# Recognition of a bacterial lipoyl-binding domain by an antibody Fv

## The target and its site

The target was a lipoyl-binding domain-containing protein from bacteria; domains of this family typically carry a lipoyl group on a lysine side chain. The sequence studied may represent one domain of a longer protein.

Target sequence: MSVTVLVKLPKLGLTMQEGELVDWLVSDGDTVEAGQPIYLLGTDKVEHEIDSPAAGTIRLIGEVETKYQVGDVLAKIAPA

The site combined strand residues with a neighbouring loop. Glu18 and Glu20 lay on one strand, Arg59 on another, and the run from Glu65 to Gln69 on a third, with Lys76 further along the chain. Ile61 and Glu63 belonged to the loop between the second and third of these. The surface was therefore rich in charge, with acidic side chains interspersed with Arg59, Lys67 and Lys76, and with Tyr68 as its aromatic element.

The binder was an antibody Fv, a paired heavy and light variable domain, numbered sequentially along each chain.

Starting heavy and light chains: VH: EVQLQQSGAELVKPGASVKLSCTASGFTITDLNIHWVKQRPEKGLEWIGRINPKYGRTKYDPKFQDKATITADTSSNTAYLQLSSLTSEDTAVYYCAGAPYKVIDYWGQGTTLTVSS VL: DIQMTQSPASLSASVGETVTITCRASGNIDDVLAWYQQKQGKSPQLLVYNANNLADGVPSRFSGSGSGTQYSLKINSLQPEDFGSYYCQHYIGAPHTFGGGTKLEIK

The predicted pose of the binder on its target:
């Protein structure tokens, strides 16, 4: 059980191409649960809480207040 | 097409302050993170810091925390680098650089600063 | 803070040769690494981002590779226009530190 899970900027709508990492809701190295909110994603008019796709130890890669394209890696989760 | 136009060369005395400018065209500056990079003769590139002009928030290399102040004026589409208490170690070319995403992708032409006693 | 150690500091090569430049990070940067080319008297230009993605307009003879703390830029079949200085930079977090640079000279 050592497969790293990539946390990528999601495509939330058909025309979405980018979004802003507004804030992290967790700290680098935290243990997270699947479904736990881990960051705020800003799109045109709306902020979305994005949940962790897996349980494990999170490694933060994205910086807050930075734009990313759909599919960009924002974090990695190492399963327990 | 994004272009970053920097202010002209500066010749200043030790102990003075200087404010260098970087004006964006082709993008609204709030769509970029603006970085400042120092290059001394025969030295490599040194990252000074960056500003997110949308929020006005900055990050600095600790080496430059007490030397450099980065600001932006969204109404003029311009970022600034102010350098204080100038010494001969501050003689360098200073680049502004734009990152529409995280990586720096656009570079200004550089501003030469000479600090001469 | 993460430090980048770039090698070699200088390199001589002939047109048509293949060269490799390396950067080592003092900690894991998770592929968040760029390569820049700087010709004398000019601003740097982005070649590679996220370790292995070519920037638009960059010839395919350039390639980036590596993971974790070890990264490389490879230039196949050197052309006259490839001579100049090369820098790596991590940008995983502030400070976004550059490597010391590699001066590539024609033999």

In the starting model, the second heavy-chain loop (CDR-H2) faced the acidic residues. Heavy Lys54 formed a salt bridge with target Glu20, heavy Arg57 one with Glu65, and heavy Lys59 one with Glu63. The third heavy-chain loop (CDR-H3) lay along the strand from Thr66 to Gln69, while the light chain covered Arg59, Ile61, Glu63 and Lys76. All structures and all binding outcomes described here were computed, not measured, and whether any of these designs binds in reality is unknown. Each step was compared with the best design to that point, the parent.

## The light-chain edge and the tip of CDR-H3

The first step examined light V32K in CDR-L1. Light Val32 sat at the margin of the interface, where it made only slight contact with target Ile61. The mutation was evaluated for its effect on binding to the target, and the prediction was strongly unfavorable, so the parent was kept. The model did not settle on a reliable placement for light Lys32. A plausible reason is that a long, charged side chain suited the surroundings of an aliphatic residue poorly.

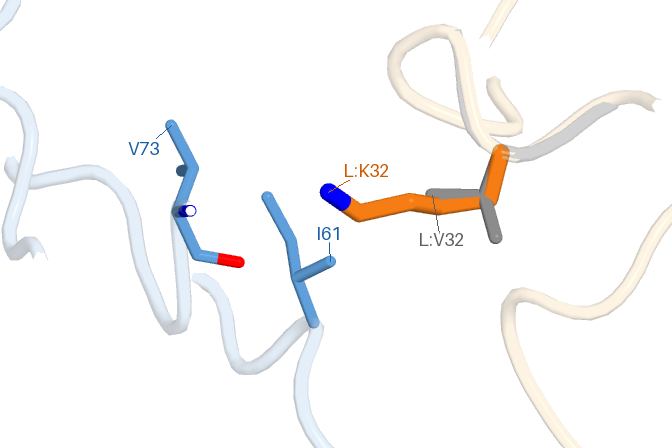
Close-up of light V32K laid onto the parent's pose, with the old side chain in gray, the new one in orange and target residues Ile61 and Val73 in blue. Each close-up shows one of several predicted models, with close polar atoms joined by dashes; some don't hold up in repeat predictions, and the text doesn't count them.

The second step joined two mutations in CDR-H3, heavy P100E/K102V. Heavy Pro100 had only grazed target Lys67. Heavy Lys102 had hydrogen-bonded through its side chain to the backbone of Ile61 and had lain against Glu63, Thr66 and Tyr68. Swapping in the pair was predicted to leave the Fv a stronger binder of the target, and both mutations were carried forward. Heavy Glu100 now formed a salt bridge with Lys67, although it also brought a like charge close to Glu18. Heavy Val102 gave up the hydrogen bond but kept its contact with Thr66 and Tyr68. Elsewhere, heavy Arg50 gained a salt bridge with Glu63, and light Ile92 came to rest on Ile61. The new charge pairing probably contributed, but the two mutations were not separated.

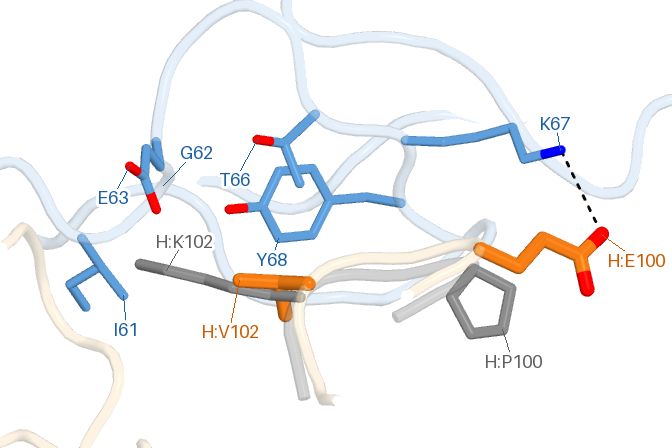
Close-up of heavy P100E/K102V with target residues Ile61, Gly62, Glu63, Thr66, Lys67 and Tyr68.

## The heavy-chain tyrosines and the strand they face

The next step was heavy Y55F in CDR-H2, which removed a single hydroxyl group. In the parent, heavy Tyr55 hydrogen-bonded to target Glu20 and lay against both Glu20 and Glu65. Predicted binding of the target deteriorated after Y55F, by a plain rather than a large margin, and the mutation was not retained. Heavy Phe55 kept only marginal contact with the two glutamates. The likely cause is the lost hydroxyl, since phenylalanine cannot hydrogen-bond to an acidic side chain.

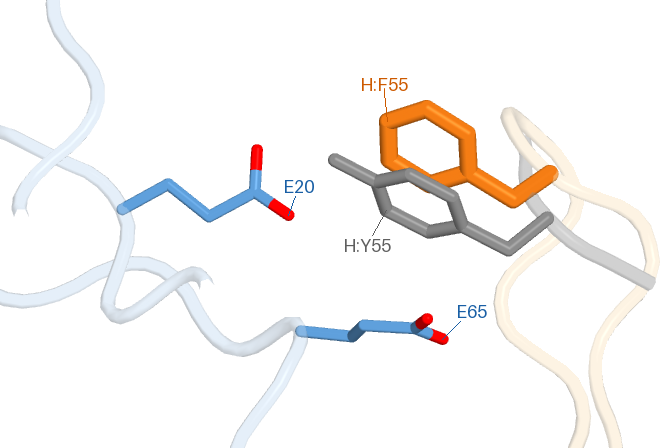
Close-up of heavy Y55F with target residues Glu20 and Glu65.

Heavy N33K/Y101T then altered CDR-H1 and CDR-H3 together. Heavy Asn33 had made slight contact with target Glu65 and Thr66. Heavy Tyr101 was more deeply engaged, hydrogen-bonding to Glu18 and covering Lys67, Tyr68 and Gln69. The complex bearing both mutations was predicted to be much looser than with the parent, which remained in place. Neither new side chain was placed reliably. Threonine is much smaller than tyrosine and has no ring, so lost coverage of the strand may have contributed, but the share due to heavy Lys33 cannot be told apart.

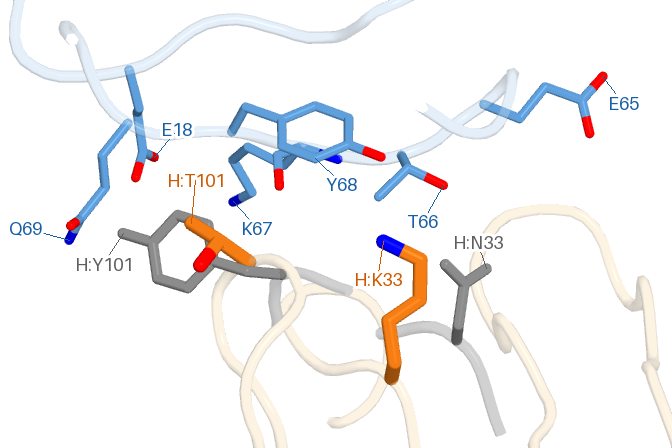
Close-up of heavy N33K/Y101T with target residues Glu18, Glu65, Thr66, Lys67, Tyr68 and Gln69.

In heavy E100I/Y101W, the two adjacent CDR-H3 residues were changed. Heavy Glu100 held the salt bridge with target Lys67 while lying near the like-charged Glu18, and heavy Tyr101 made the contacts just described. The pair was evaluated for its effect on binding, and the prediction was again strongly unfavorable; the parent did not change. No trustworthy arrangement emerged for either heavy Ile100 or heavy Trp101. Isoleucine cannot form a salt bridge with Lys67, which offers one possible reason, but the effect of the larger tryptophan ring was not isolated.

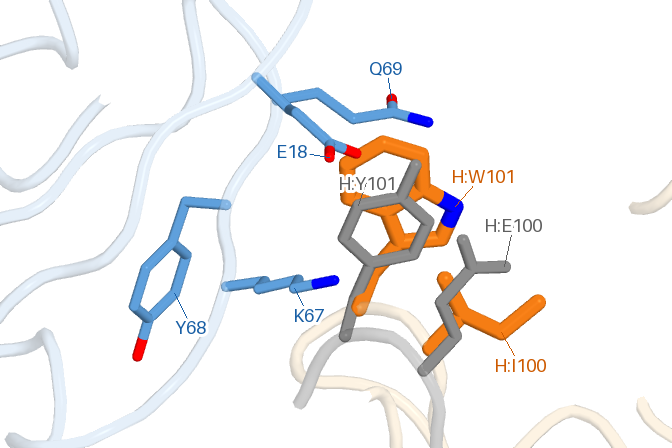
Close-up of heavy E100I/Y101W with target residues Glu18, Lys67, Tyr68 and Gln69.

Heavy Y101N tested the same tyrosine alone, with its hydrogen bond to target Glu18 and its contacts along Lys67, Tyr68 and Gln69 at stake. Swapping in asparagine was predicted to leave the Fv a much weaker binder, and heavy Tyr101 stayed in the parent. The position of heavy Asn101 was not resolved with any certainty. Because asparagine is polar but small and non-aromatic, the result suggests that polarity alone could not replace the tyrosine.

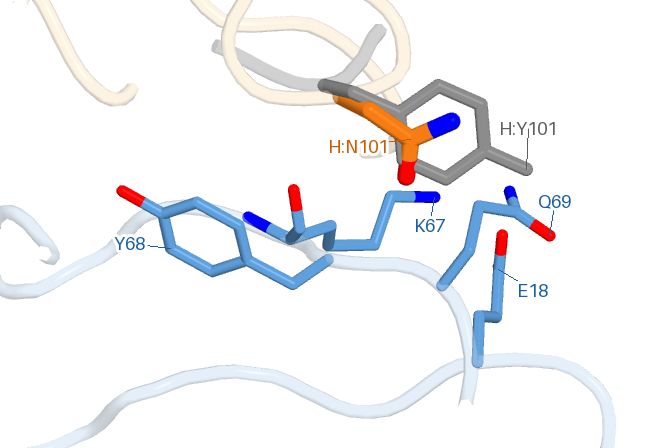
Close-up of heavy Y101N with target residues Glu18, Lys67, Tyr68 and Gln69.

## The Arg59 region and the Glu65 contacts

Attention passed to CDR-L1 with light N28H/D30M. Light Asn28 hydrogen-bonded through its own backbone to target Arg59. Light Asp30 formed salt bridges with Arg59 and Lys76 and also lay against Arg59, Ile61 and Lys76. Predicted binding deteriorated sharply after the double mutation, and neither change was kept. The modelled positions of light His28 and light Met30 were both uncertain. Methionine has no charge with which to answer two basic residues, a likely part of the explanation, though light N28H was not tested separately.

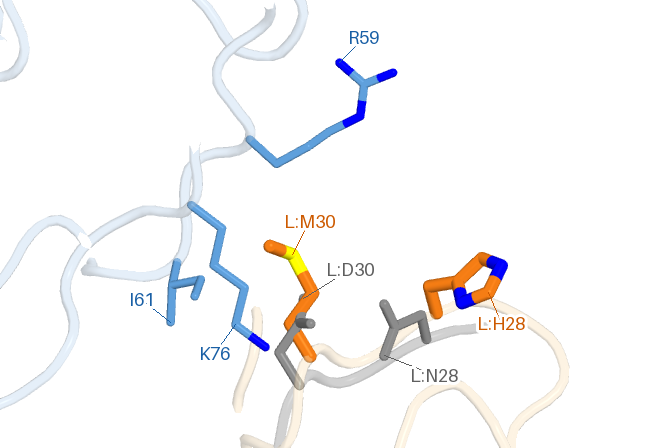
Close-up of light N28H/D30M with target residues Arg59, Ile61 and Lys76.

Heavy N52T returned to CDR-H2, where the side chain of heavy Asn52 hydrogen-bonded to the backbone of target Glu65. The complex bearing this mutation was predicted to be far looser than the parent complex, so the asparagine was retained. Heavy Thr52 could not be placed dependably. Threonine can also hydrogen-bond, but it is shorter and lacks the amide, which may have left the backbone of Glu65 without its partner.

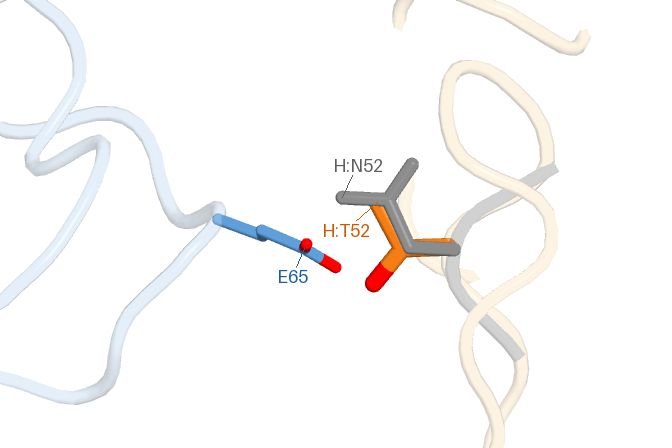
Close-up of heavy N52T laid onto the parent's pose, with target residue Glu65.

Heavy R57Q concerned another CDR-H2 contact with target Glu65. Heavy Arg57 lay against this glutamate and formed a salt bridge with it. The mutation was evaluated for its effect on binding, and the prediction was strongly unfavorable, leaving heavy Arg57 in the parent. The model gave no dependable location for heavy Gln57. Glutamine is polar but uncharged, so loss of the salt bridge is a reasonable, though unproven, explanation.

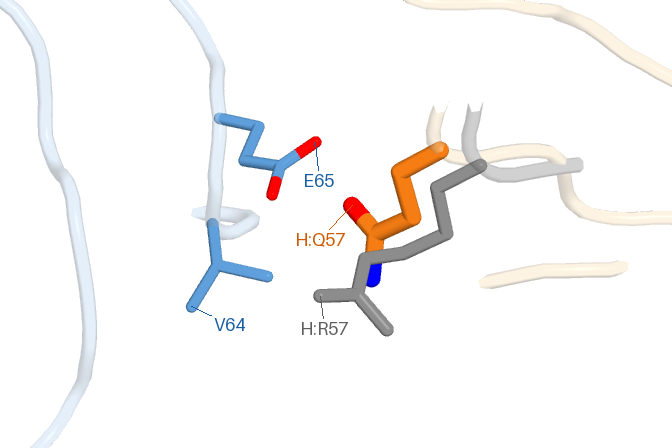
Close-up of heavy R57Q with target residues Val64 and Glu65.

## CDR-L3 beside Glu63 and Ile61

Light H96R altered CDR-L3, where light His96 hydrogen-bonded to target Glu63. Swapping in arginine was predicted to leave the Fv a stronger binder of the target, and light Arg96 became part of the parent. It formed a salt bridge with Glu63 in place of the former hydrogen bond. The gain plausibly reflects the firm positive charge of arginine opposite an acidic residue.

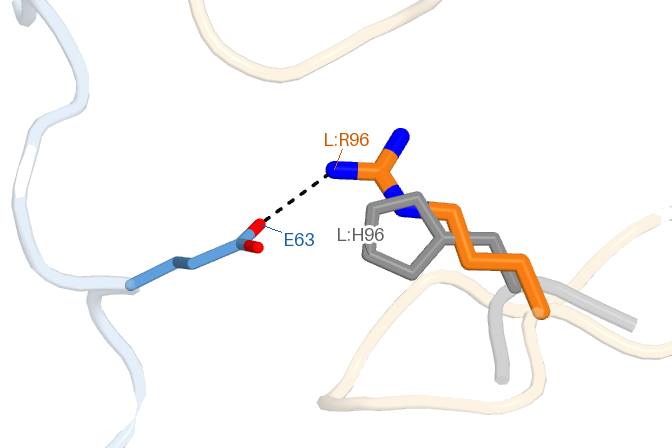
Close-up of light H96R with target residue Glu63.

Light G93F placed a large aromatic residue in the same loop. Light Gly93 had no lasting contact with the target. Predicted binding deteriorated by a large margin, and the glycine was kept. The model was unsure where light Phe93 belonged. As the original residue touched nothing on the target, the contacts offered no explanation; the bulk of phenylalanine may have disturbed the loop itself.

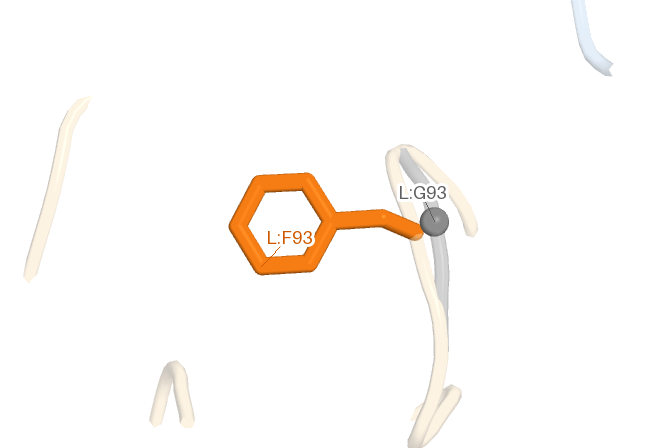
Close-up of light G93F laid onto the parent's pose, with no target residue close enough to be drawn.

Light D30K/I92Q spanned CDR-L1 and CDR-L3. Light Asp30 still paired with target Arg59 and Lys76 and lay against Arg59 and Ile61, while light Ile92 made light contact with Arg59, Leu60 and Ile61. The complex bearing the two mutations was predicted to be much looser than with the parent, and both were dropped. Neither replacement adopted a clear position. Light Lys30 would have set a positive charge near two others, a probable source of repulsion, but the contribution of light Gln92 remained unknown.

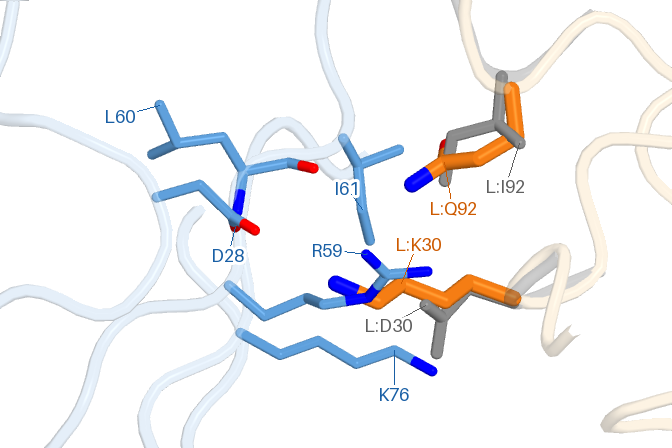
Close-up of light D30K/I92Q laid onto the parent's pose, with target residues Asp28, Arg59, Leu60, Ile61 and Lys76.

## The acidic loop and the heavy–light junction

Heavy K59N addressed the end of CDR-H2. Heavy Lys59, which had formed a salt bridge with target Glu63 in the starting model, made only slight contact with it in the current parent. The mutation was evaluated for its effect on binding, and the prediction was unfavorable, though not drastically so; the lysine was retained. Heavy Asn59 had no lasting contact with the target. Loss of a positive charge near Glu63 is the simplest inference.

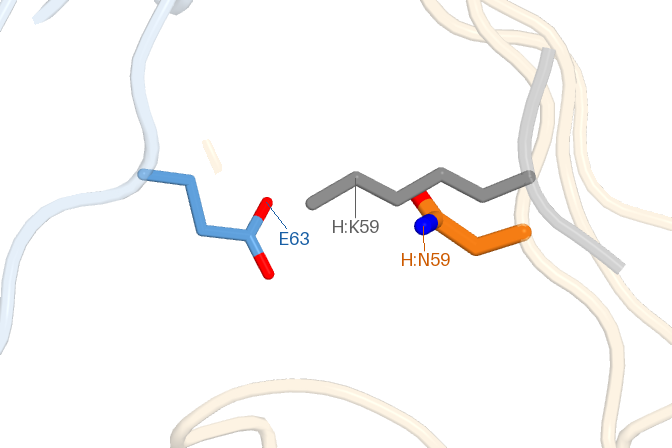
Close-up of heavy K59N with target residue Glu63.

Heavy V102I/light D30A changed both chains. Heavy Val102 lay against target Thr66 and Tyr68, and light Asp30 retained its salt bridges with Arg59 and Lys76. Swapping in the pair was predicted to leave a much weaker binder, and the parent stood. Heavy Ile102 touched Tyr68 but no longer Thr66, and light Ala30 made only faint contacts with Leu6, Ile61, Val73 and Lys76. The backbone hydrogen bond of light Asn28 moved from Arg59 to Lys76, light Val32 reached Val73, and light Asn50 hydrogen-bonded to Asp72. Meanwhile, heavy Tyr55 lost its contact with Glu20 and heavy Arg57 its contact with Glu65. Alanine cannot form salt bridges, which probably mattered, but the effect of heavy V102I was not isolated.

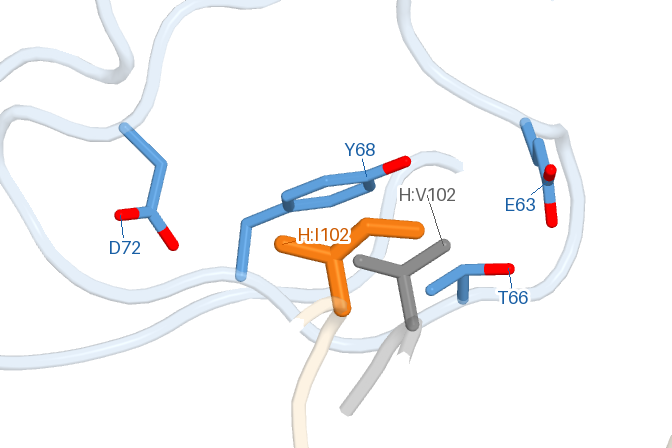
Close-up of heavy V102I with target residues Glu63, Thr66, Tyr68 and Asp72.

Heavy R57H revisited the residue that lay against target Glu65 and formed a salt bridge with it. Predicted binding improved after this mutation, and heavy His57 was carried forward. Histidine hydrogen-bonded to Glu65 and remained in contact with it. A polar aromatic ring evidently sufficed in the model, whereas the uncharged, non-aromatic glutamine had not; the comparison is imperfect, because light Arg96 was present only in the later test.

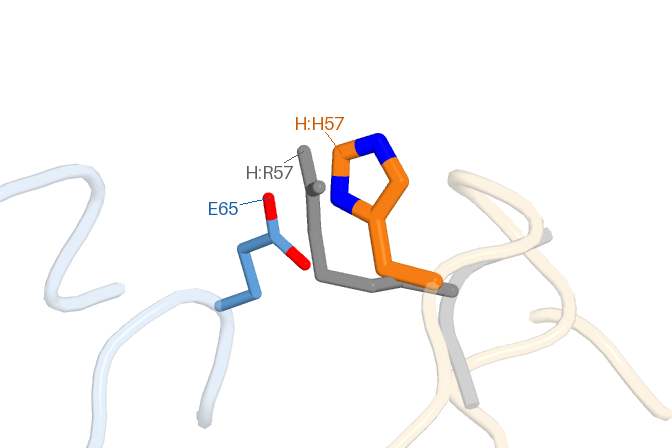
Close-up of heavy R57H with target residue Glu65.

Light G93F was then repeated in the improved parent, where light Gly93 again had no lasting contact with the target. The complex was once more predicted to be far looser, and the glycine remained. Light Phe93 likewise made no lasting contact, so the interface did not explain the loss. Its size may have been poorly tolerated within the loop.

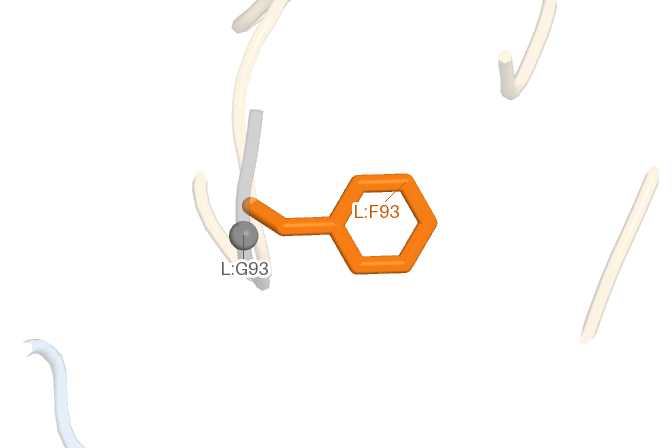
Close-up of light G93F in the later parent, with no target residue close enough to be drawn.

Heavy Y55F/Y101L removed both tyrosine hydroxyls at once. Heavy Tyr55 hydrogen-bonded to target Glu20 and lay against Glu20 and Glu65; heavy Tyr101 hydrogen-bonded to Glu18 and covered Glu18, Lys67, Tyr68 and Gln69. The double mutation was evaluated for its effect on binding, and the prediction was strongly unfavorable, so neither change was adopted. Heavy Phe55 still touched Glu65, and heavy Leu101 still covered Lys67, Tyr68 and Gln69. Both hydrogen bonds were gone, however, as was the salt bridge between heavy Glu100 and Lys67, while heavy Asn33 gained a hydrogen bond to the backbone of Glu65. Apolar contact apparently could not compensate for the lost polar contacts, although the two mutations were not separated here.

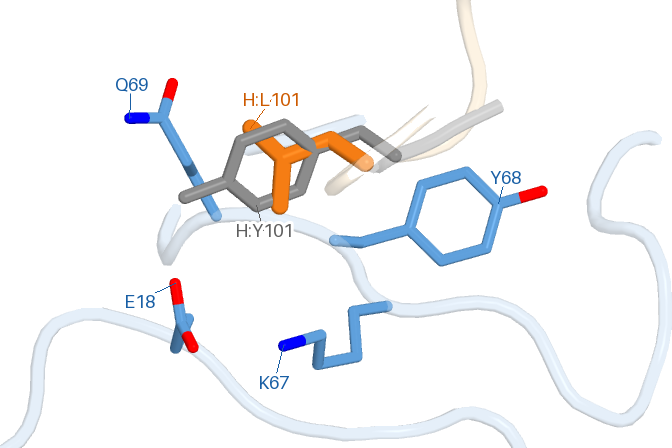
Close-up of heavy Y101L with target residues Glu18, Lys67, Tyr68 and Gln69.

## The resulting interface

The best design overall was the parent left after heavy R57H. It differed from the starting Fv by heavy R57H/P100E/K102V and light H96R, and its predicted improvement over the start was large.

Final heavy and light chains: VH: EVQLQQSGAELVKPGASVKLSCTASGFTITDLNIHWVKQRPEKGLEWIGRINPKYGHTKYDPKFQDKATITADTSSNTAYLQLSSLTSEDTAVYYCAGAEYVVIDYWGQGTTLTVSS VL: DIQMTQSPASLSASVGETVTITCRASGNIDDVLAWYQQKQGKSPQLLVYNANNLADGVPSRFSGSGSGTQYSLKINSLQPEDFGSYYCQHYIGAPRTFGGGTKLEIK

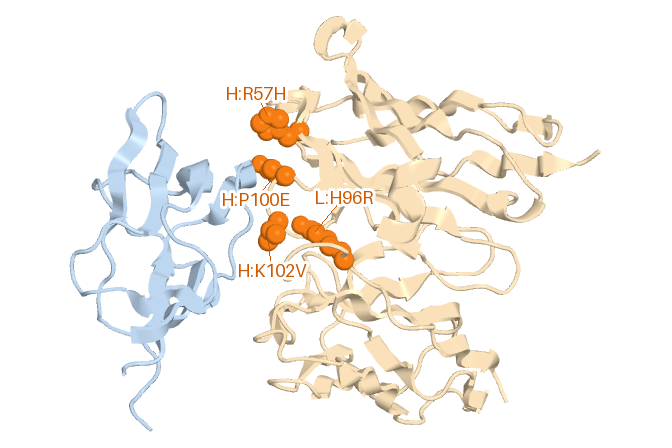
The whole final complex, with the target in pale blue, the binder in pale orange and the side chains that differ from the start as orange spheres.

## What this target wants from a binder

The predictions favored a binder that answered the target's charges individually. Opposite Glu63, arginine at light 96 was preferred to histidine, with heavy Arg50 also pairing there in the final model and heavy Lys59 worth keeping nearby. Opposite Arg59 and Lys76, an acidic residue at light 30 appeared important: methionine, lysine and alanine all accompanied large predicted losses, though always alongside a second mutation. Glutamate at heavy 100 suited Lys67, but its benefit was never separated from that of heavy Val102.

The heavy-chain tyrosines called for both a ring and a hydroxyl. Heavy Tyr101 tolerated no tested replacement, and asparagine alone was enough to cause a large predicted loss. At heavy 55, removing the hydroxyl was plainly harmful by itself. Around Glu65, the predictions favored asparagine at heavy 52 and histidine at heavy 57, with arginine a workable second choice and glutamine a poor one.

The changes to avoid were a lysine at light 32, beside aliphatic neighbours, and a phenylalanine at light 93, which was strongly disfavored in two backgrounds despite the absence of target contact there. Loop positions that touch nothing may therefore still constrain a design. These preferences remain computational, and only binding experiments could establish whether they hold.